The target is the nitrile hydratase beta subunit-like N-terminal domain-containing protein from Hypericibacter.

Target sequence: MSAAPDLQSLLASLPGDGEGPRFTAPWQARIFALVVALAEQGRFPWPEFQRRLIEEVARDGEDPAHYYECWLAAAERLVQELELAG

Starting minibinder: LIEFIEALLNGDEEAIMEVIKEFADEFIEYYNKLKNNGDGELDEEDKEIIELIQEFIDAFNQGADDEKHLERVLRLMLKVARKMIRKERKNQ

Co-folded model of the target and the binder:
């Protein structure tokens, strides 16, 4: 099983670098927590999510306002394409 | 926030189901909002979202007590969430 992400490093990479909120709506926090929790439980390798997230961000034109929509898209692809362990 | 995430990471499958339930509550609110606006304001995307919400709720109520059912519930949840949020952005 791939190691789960380093939570502190991941949080540091989110929008809202100390002065703004990291999440502008509750659903953003929910999808963030869900994906990280599934990775921590060993349900999928973190690099497989990261790869898909990078692809979705690139397709979206890298608009920061759409960042968590890219998380949703990457997570949907991950669930569809990989068997969850558990 | 970190405390919330750490609590979720220390939880089991019940904690994951709580997150899914929070999405379900939000989807139901959105569904009711669309129904209150009347049929004349519903386009084909709205009708698709309504159908997907219904499918998700049916799957969620069936439970996610094995890996295959959890996978289906998550897939539907993510699909509904993506469509709702995209639609709301267009309406700004």
């Amino acid at each position: 099983m791939s190691a789960a992400p380093d939570l502190q490093s991941l949080l540091a990479s989110l929008p809202g670098d100390g002065e703004g909120p990291r999440f502008t709506a509750p659903w953003q926090a929910r999808i963030f927590a869900l994906v990280v929790a599934l990775a921590e439980q060993g349900r999928f390798p973190w690099p497989e999510f990261q790869r898909r997230l990078i692809e979705e961000v690139a397709r979206d034109g890298e608009d920061p306002a759409h960042y968590y929509e890219c998380w949703l898209a990457a997570a949907e692809r991950l669930v569809q394409e990989l068997e969850l362990a558990g | 926030l970190i405390e919330f995430i750490e609590a979720l990471l220390n939880g089991d499958e019940e904690a994951i189901m709580e997150v899914i339930k929070e999405f379900a509550d939000e989807f139901i609110e959105y569904y009711n909002k669309l129904k209150n606006n009347g049929d004349g304001e519903l386009d084909e995307e709205d009708k698709e979202i309504i159908e997907l919400i219904q499918e998700f709720i049916d799957a969620f109520n069936q439970g996610a007590d094995d890996e295959k059912h959890l996978e289906r519930v998550l897939r539907l949840m993510l699909k509904v969430a993506r469509k709702m949020i995209r639609k709301e952005r267009k309406n700004q």

All structures and binding effects here come from computation, with nothing measured in the lab.

The first mutant is I5L, in binder helix 1, where the isoleucine rests against the target's L7 and F32. The predicted outcome is a complex about as stable as before, so the starting design remains the baseline. Leucine keeps F32 and trades L7 for A33, suggesting that this greasy patch accepts either shape.

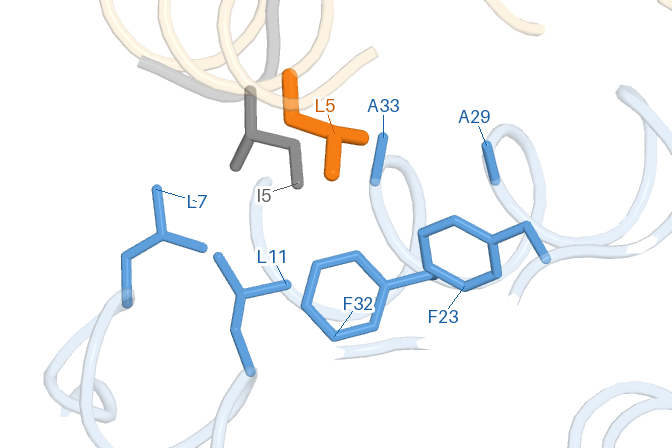
I5L beside target L7, F32 and A33, with the old side chain in gray, the new one in orange and target residues in blue. Only one of the repeated predictions is pictured each time, with dashes for its possible hydrogen bonds; only those that persist from model to model count as bonds in the text.

R75Q replaces a helix 4 arginine that lies against target Q80. There is reason to expect that it makes binding much weaker, and the swap is dropped. The mutant has no reliable docked structure. Glutamine is shorter and uncharged, but the old contact alone doesn't explain so large an effect.

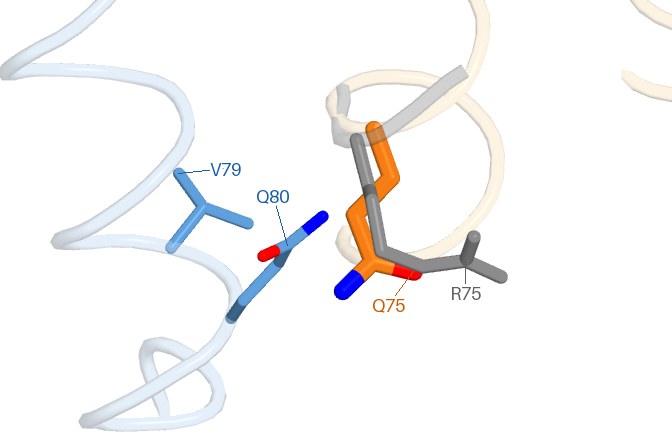
R75Q near target V79 and Q80.

In helix 2, E26W removes a salt bridge to target R30. Following this swap, the modelled complex shows essentially unchanged binding, and the baseline stays. Tryptophan lies against target W27 and R30, while binder V19, F23 and M77 pick up contacts with target A33, I31 and L34, respectively. The added packing may offset the lost charge pair.

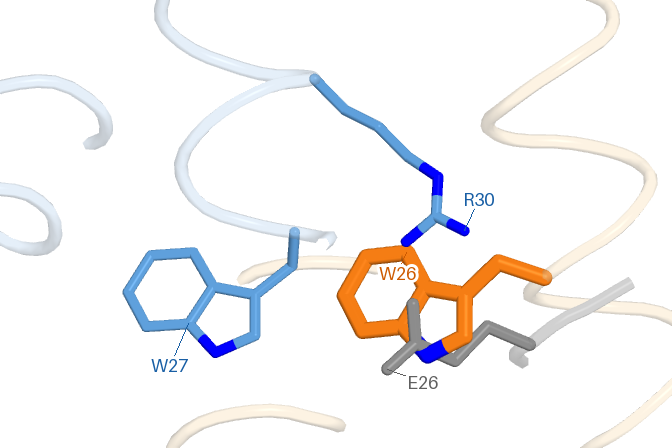
E26W with target W27 and R30.

E26K/A81I/R82Q combines that helix 2 position with two in helix 4. E26 pairs with target R30, A81 touches target L72, and R82 leans on target L72 and A73 while forming a salt bridge to E76. The binder is predicted to hold the target far less tightly, so none of these is kept. No dependable pose emerges. Lysine could repel R30, isoleucine could crowd L72, and glutamine cannot form the salt bridge, but their effects can't be separated.

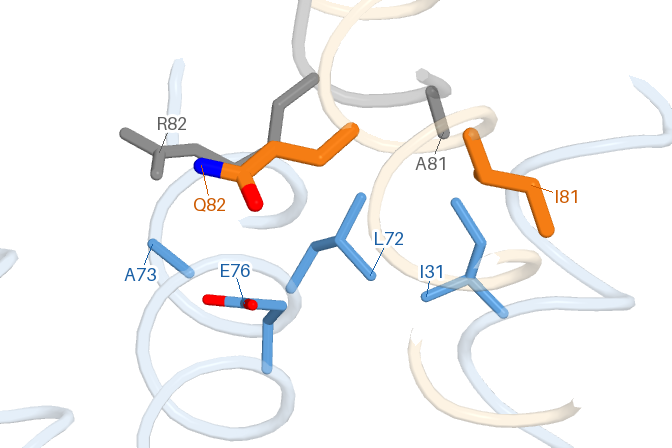
R82Q and A81I near target I31, L72, A73 and E76.

Let's talk about I85L, at a helix 4 position that contacts target W27 and E69. It hurts predicted binding badly and is discarded. Leucine keeps E69 but leaves W27 for Y68. Binder helix 2 also changes its contacts: F23 gains target W27 and I31, while I16 loses target L38 and E26 loses its bridge to R30. Moving the side-chain branch away from the backbone may change how the whole binder sits.

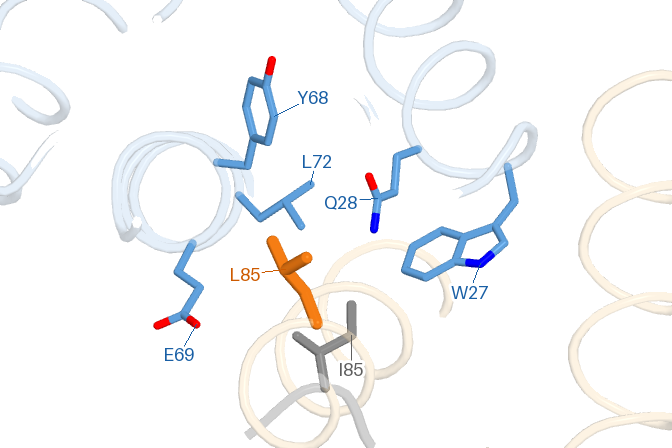
I85L among target W27, Y68, E69 and L72.

In L1D/G11H/E67Y, the binder's N-terminal L1 sits on target F23, loop residue G11 grazes target Q41, and E67 in helix 4 only brushes target L84, A85 and G86. The computed outcome is a strongly destabilized complex, leaving the baseline in place. The mutant can't be docked with confidence. Aspartate is a poor partner for a phenyl ring, and loop glycines often adopt angles that other residues disfavor, but any of the swaps could be responsible.

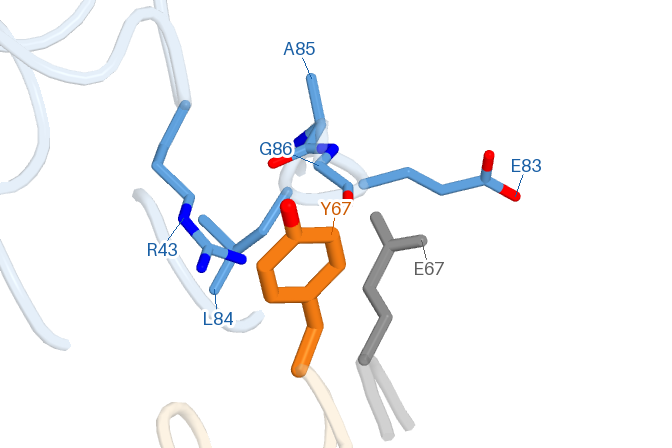
E67Y near target R43 and L84 to G86, with the mutant laid onto the earlier design's pose.

L78I changes a helix 4 leucine nestled against target A75 and E76. We can expect it to make binding weaker, so the leucine stays. Isoleucine retains those neighbors and adds target L72, and binder D12 gains a backbone hydrogen bond to target Q41. These contacts don't account for the decline, though isoleucine's lower helix propensity might contribute.

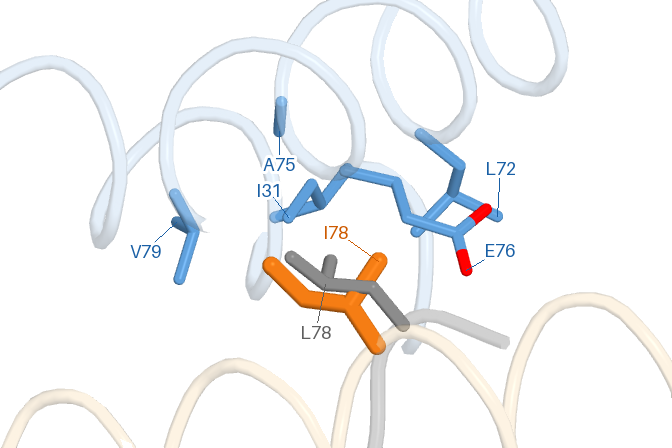
L78I among target L72, A75, E76 and V79.

E71S shortens a helix 4 glutamate that makes only glancing contact with target V79, L82 and L84. After the swap, the complex shows about the same predicted binding, and the baseline is retained. Serine touches target E83, and binder L8 loses target A33. The glutamate was probably contributing little in this design.

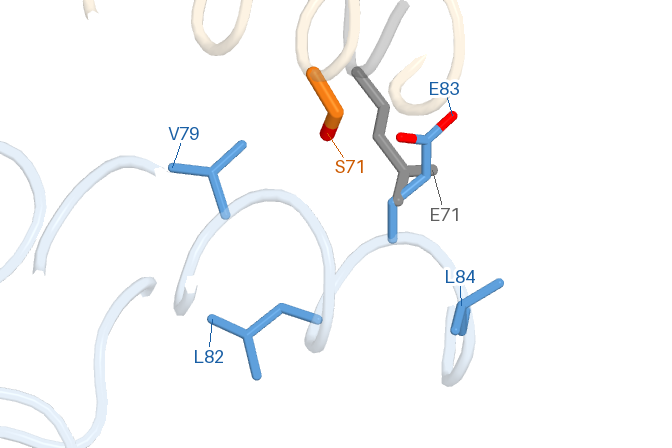
E71S near target V79, L82, E83 and L84.

E67M alters only the glutamate that skims the target's C-terminal L84, A85 and G86. In all likelihood it leaves the binder holding on much less tightly in the model, and it is set aside. No trustworthy pose comes out. Such faint contacts don't explain this, but the negative charge may matter, with target R43 nearby.

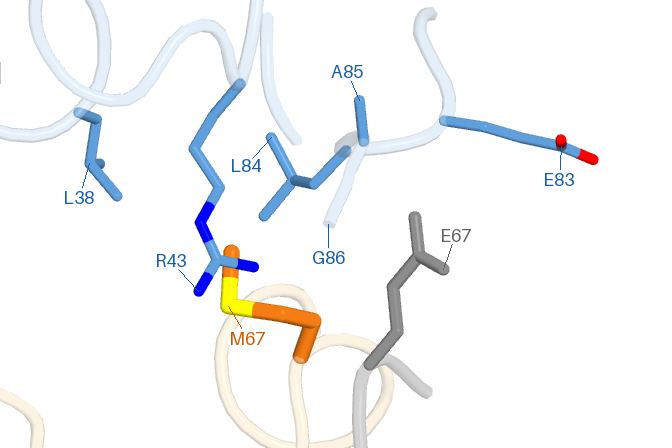
E67M near target R43 and L84 to G86, overlaid on the earlier design's pose.

Consider I5M/F23Y/R75K, which spans three binder helices. I5 contacts target L7 and F32, binder F23 lies on target R30, and R75 meets target Q80. The combination greatly harms predicted binding and isn't carried forward. Each swap looks conservative, yet together they leave no convincing docked arrangement, and the cause can't be assigned to any one of them.

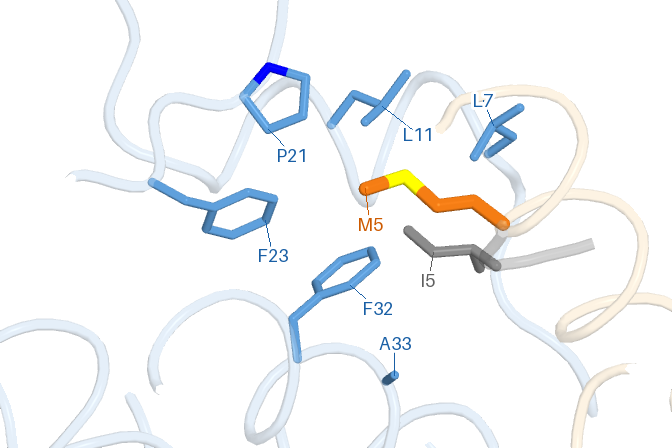
I5M beside target L7, L11, F23 and F32.

E67F/I85V/R89Q runs along helix 4. E67 is at the fringe of the target's C terminus, I85 contacts target W27 and E69, and R89 rests on target H66 with a salt bridge to E69. The predicted result is a far less stable complex, so the baseline holds. Docking is again uncertain. Losing E67 fits what happened with E67M, although the smaller valine or the missing R89 charge could also contribute.

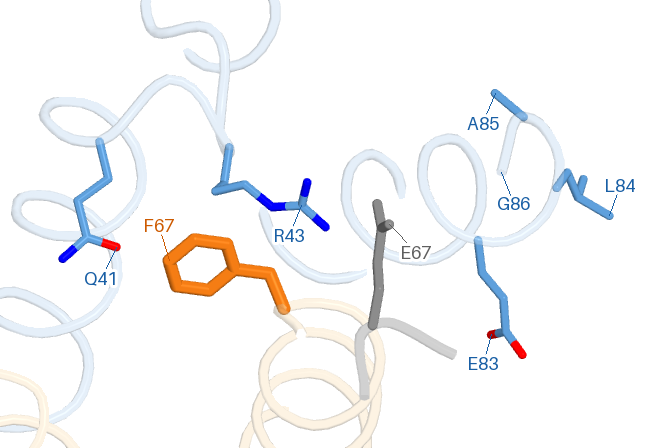
E67F near target Q41, R43 and L84 to G86.

E22A trims a helix 2 glutamate that both lies against target R30 and forms a salt bridge with it. Binding is expected to be neither stronger nor weaker, and the swap isn't adopted. Alanine still touches R30, while binder L9 loses target E40. This bridge seems dispensable, perhaps because binder E26 is there to pair with the same arginine.

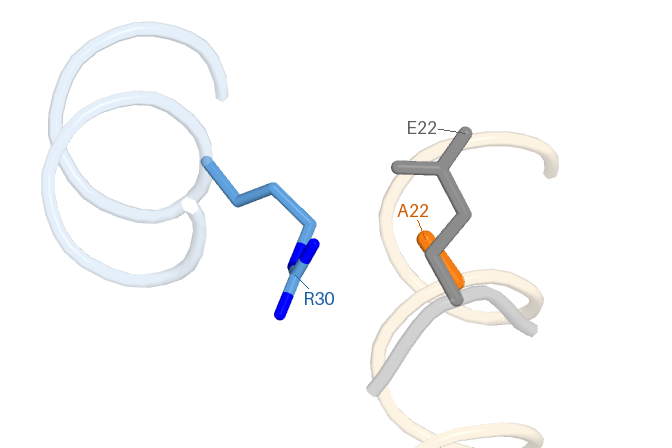
E22A beside target R30.

R75T returns to the arginine that meets target Q80. With threonine there, the computed complex shows much the same binding, and the baseline is unchanged. The Q80 contact survives. Evidently neither length nor positive charge is essential here, which leaves the R75Q result unexplained.

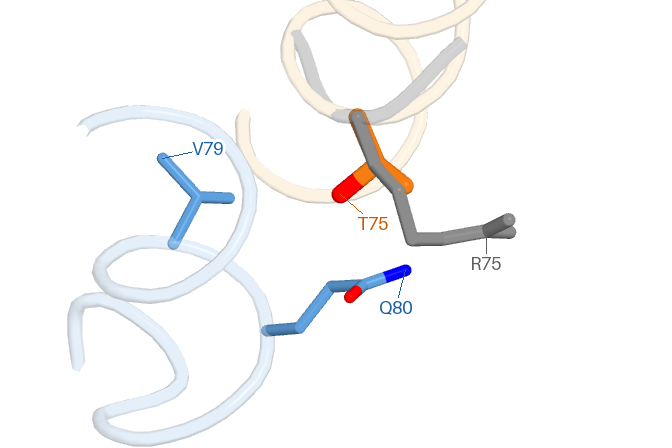
R75T near target V79 and Q80.

In L9V/E13L/I85T, helix 1 residue L9 contacts target V36, A37 and E40, helix 2 residue E13 has a salt bridge to target R43, and I85 sits on target W27 and E69. The prediction is that the binder probably holds the target more tightly, and this mutant becomes the baseline. V9 keeps A37 and E40, L13 scarcely reaches R43, and T85 keeps both of isoleucine's partners. Elsewhere, binder L1 gains target F32, I2 gains target L7, and L8 makes a backbone hydrogen bond to target Q41. Helix 1 may be settling in more closely, and threonine preserves the beta branching that I85L removed, but no single swap can take the credit.

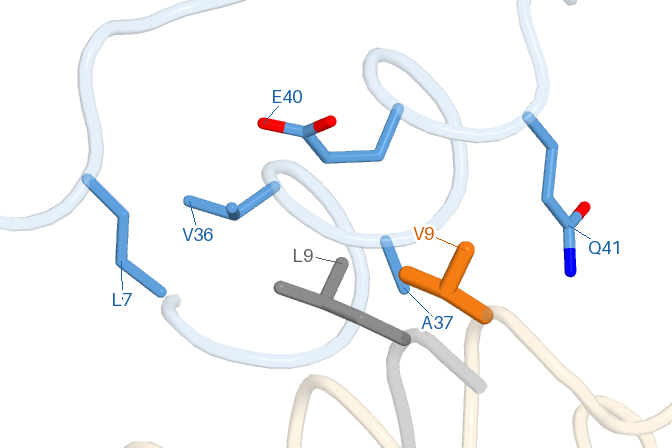
L9V near target V36, A37, E40 and Q41.

Now take E71Y. In the new baseline, this glutamate touches target E83 and L84 and hydrogen bonds to the L84 backbone. The swap helps predicted binding and joins the baseline. Tyrosine lies against target R43, V79, L82 and E83 and hydrogen bonds to R43. Target E83 also gains a backbone hydrogen bond from binder K68, a contact with R72 and a salt bridge to R75. The ring likely covers hydrophobic surface that glutamate and serine leave unused, while its hydroxyl suits the polar rim.

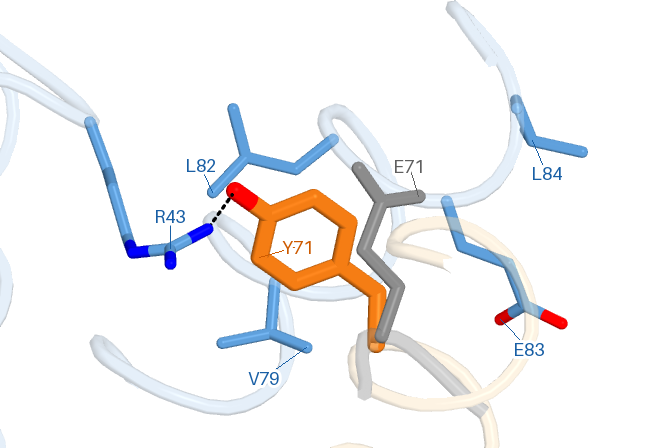
E71Y among target R43, V79, L82, E83 and L84.

I5V/Y30W/A81G is built on that tyrosine design. I5 now contacts target L7, F32, A33 and V36, Y30 in helix 2 has no consistent target partner, and A81 touches target L72. The modelled outcome is a destabilized complex, and the swaps are dropped. Valine reaches A37 but loses F32 and V36, W30 still finds no steady partner, and glycine only grazes target W27, I31 and L72. Thinner packing and a helix-weakening glycine are plausible causes, though neither is tested alone.

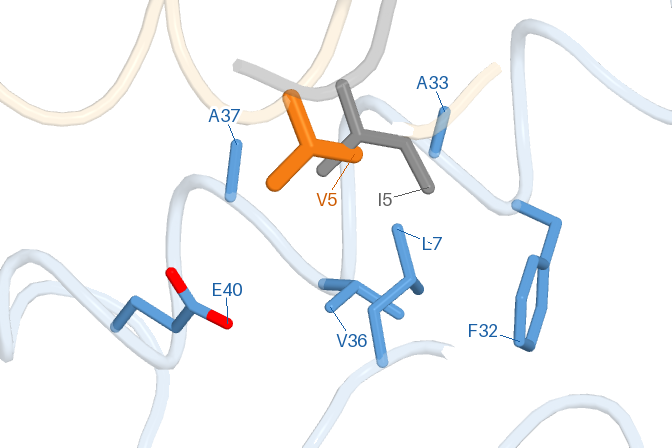
I5V near target L7, F32, A33, V36 and A37.

The best design overall is L9V/E13L/E71Y/I85T, with a confidently modelled interface and predicted binding far better than the start.

Final sequence: LIEFIEALVNGDLEAIMEVIKEFADEFIEYYNKLKNNGDGELDEEDKEIIELIQEFIDAFNQGADDEKHLYRVLRLMLKVARKMTRKERKNQ

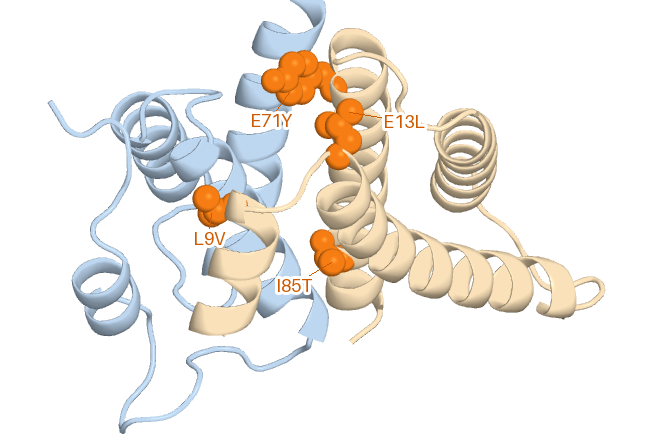
The final complex, with the target in pale blue, the binder in pale orange and the side chains changed from the start as orange spheres.

For this target, the predictions favor a hydrophobic helix 1, with binder L1, I2, F4, I5, L8 and V9 covering target L7, L11, F23, F32, A33 and A37. Position 5 accepts isoleucine or leucine. Helix 2 surrounds target R30 with V19, E22, F23 and E26, and either salt bridge can be given up individually, through E22A or E26W.

Along helix 4, they favor tyrosine at 71 against target R43, V79 and L82, leucine at 78 against target A75 and E76, and threonine or isoleucine at 85 against target W27. The best design keeps the small A81 against target L72, along with complementary charges: binder E67 pairs with target R43, R75 with E83, R82 with E76 and R89 with E69. The single swaps they disfavor are E67M, R75Q, L78I and I85L. Every mutant that replaces E67 fares much worse in the predictions, so a faint contact is no assurance that a position is free to change.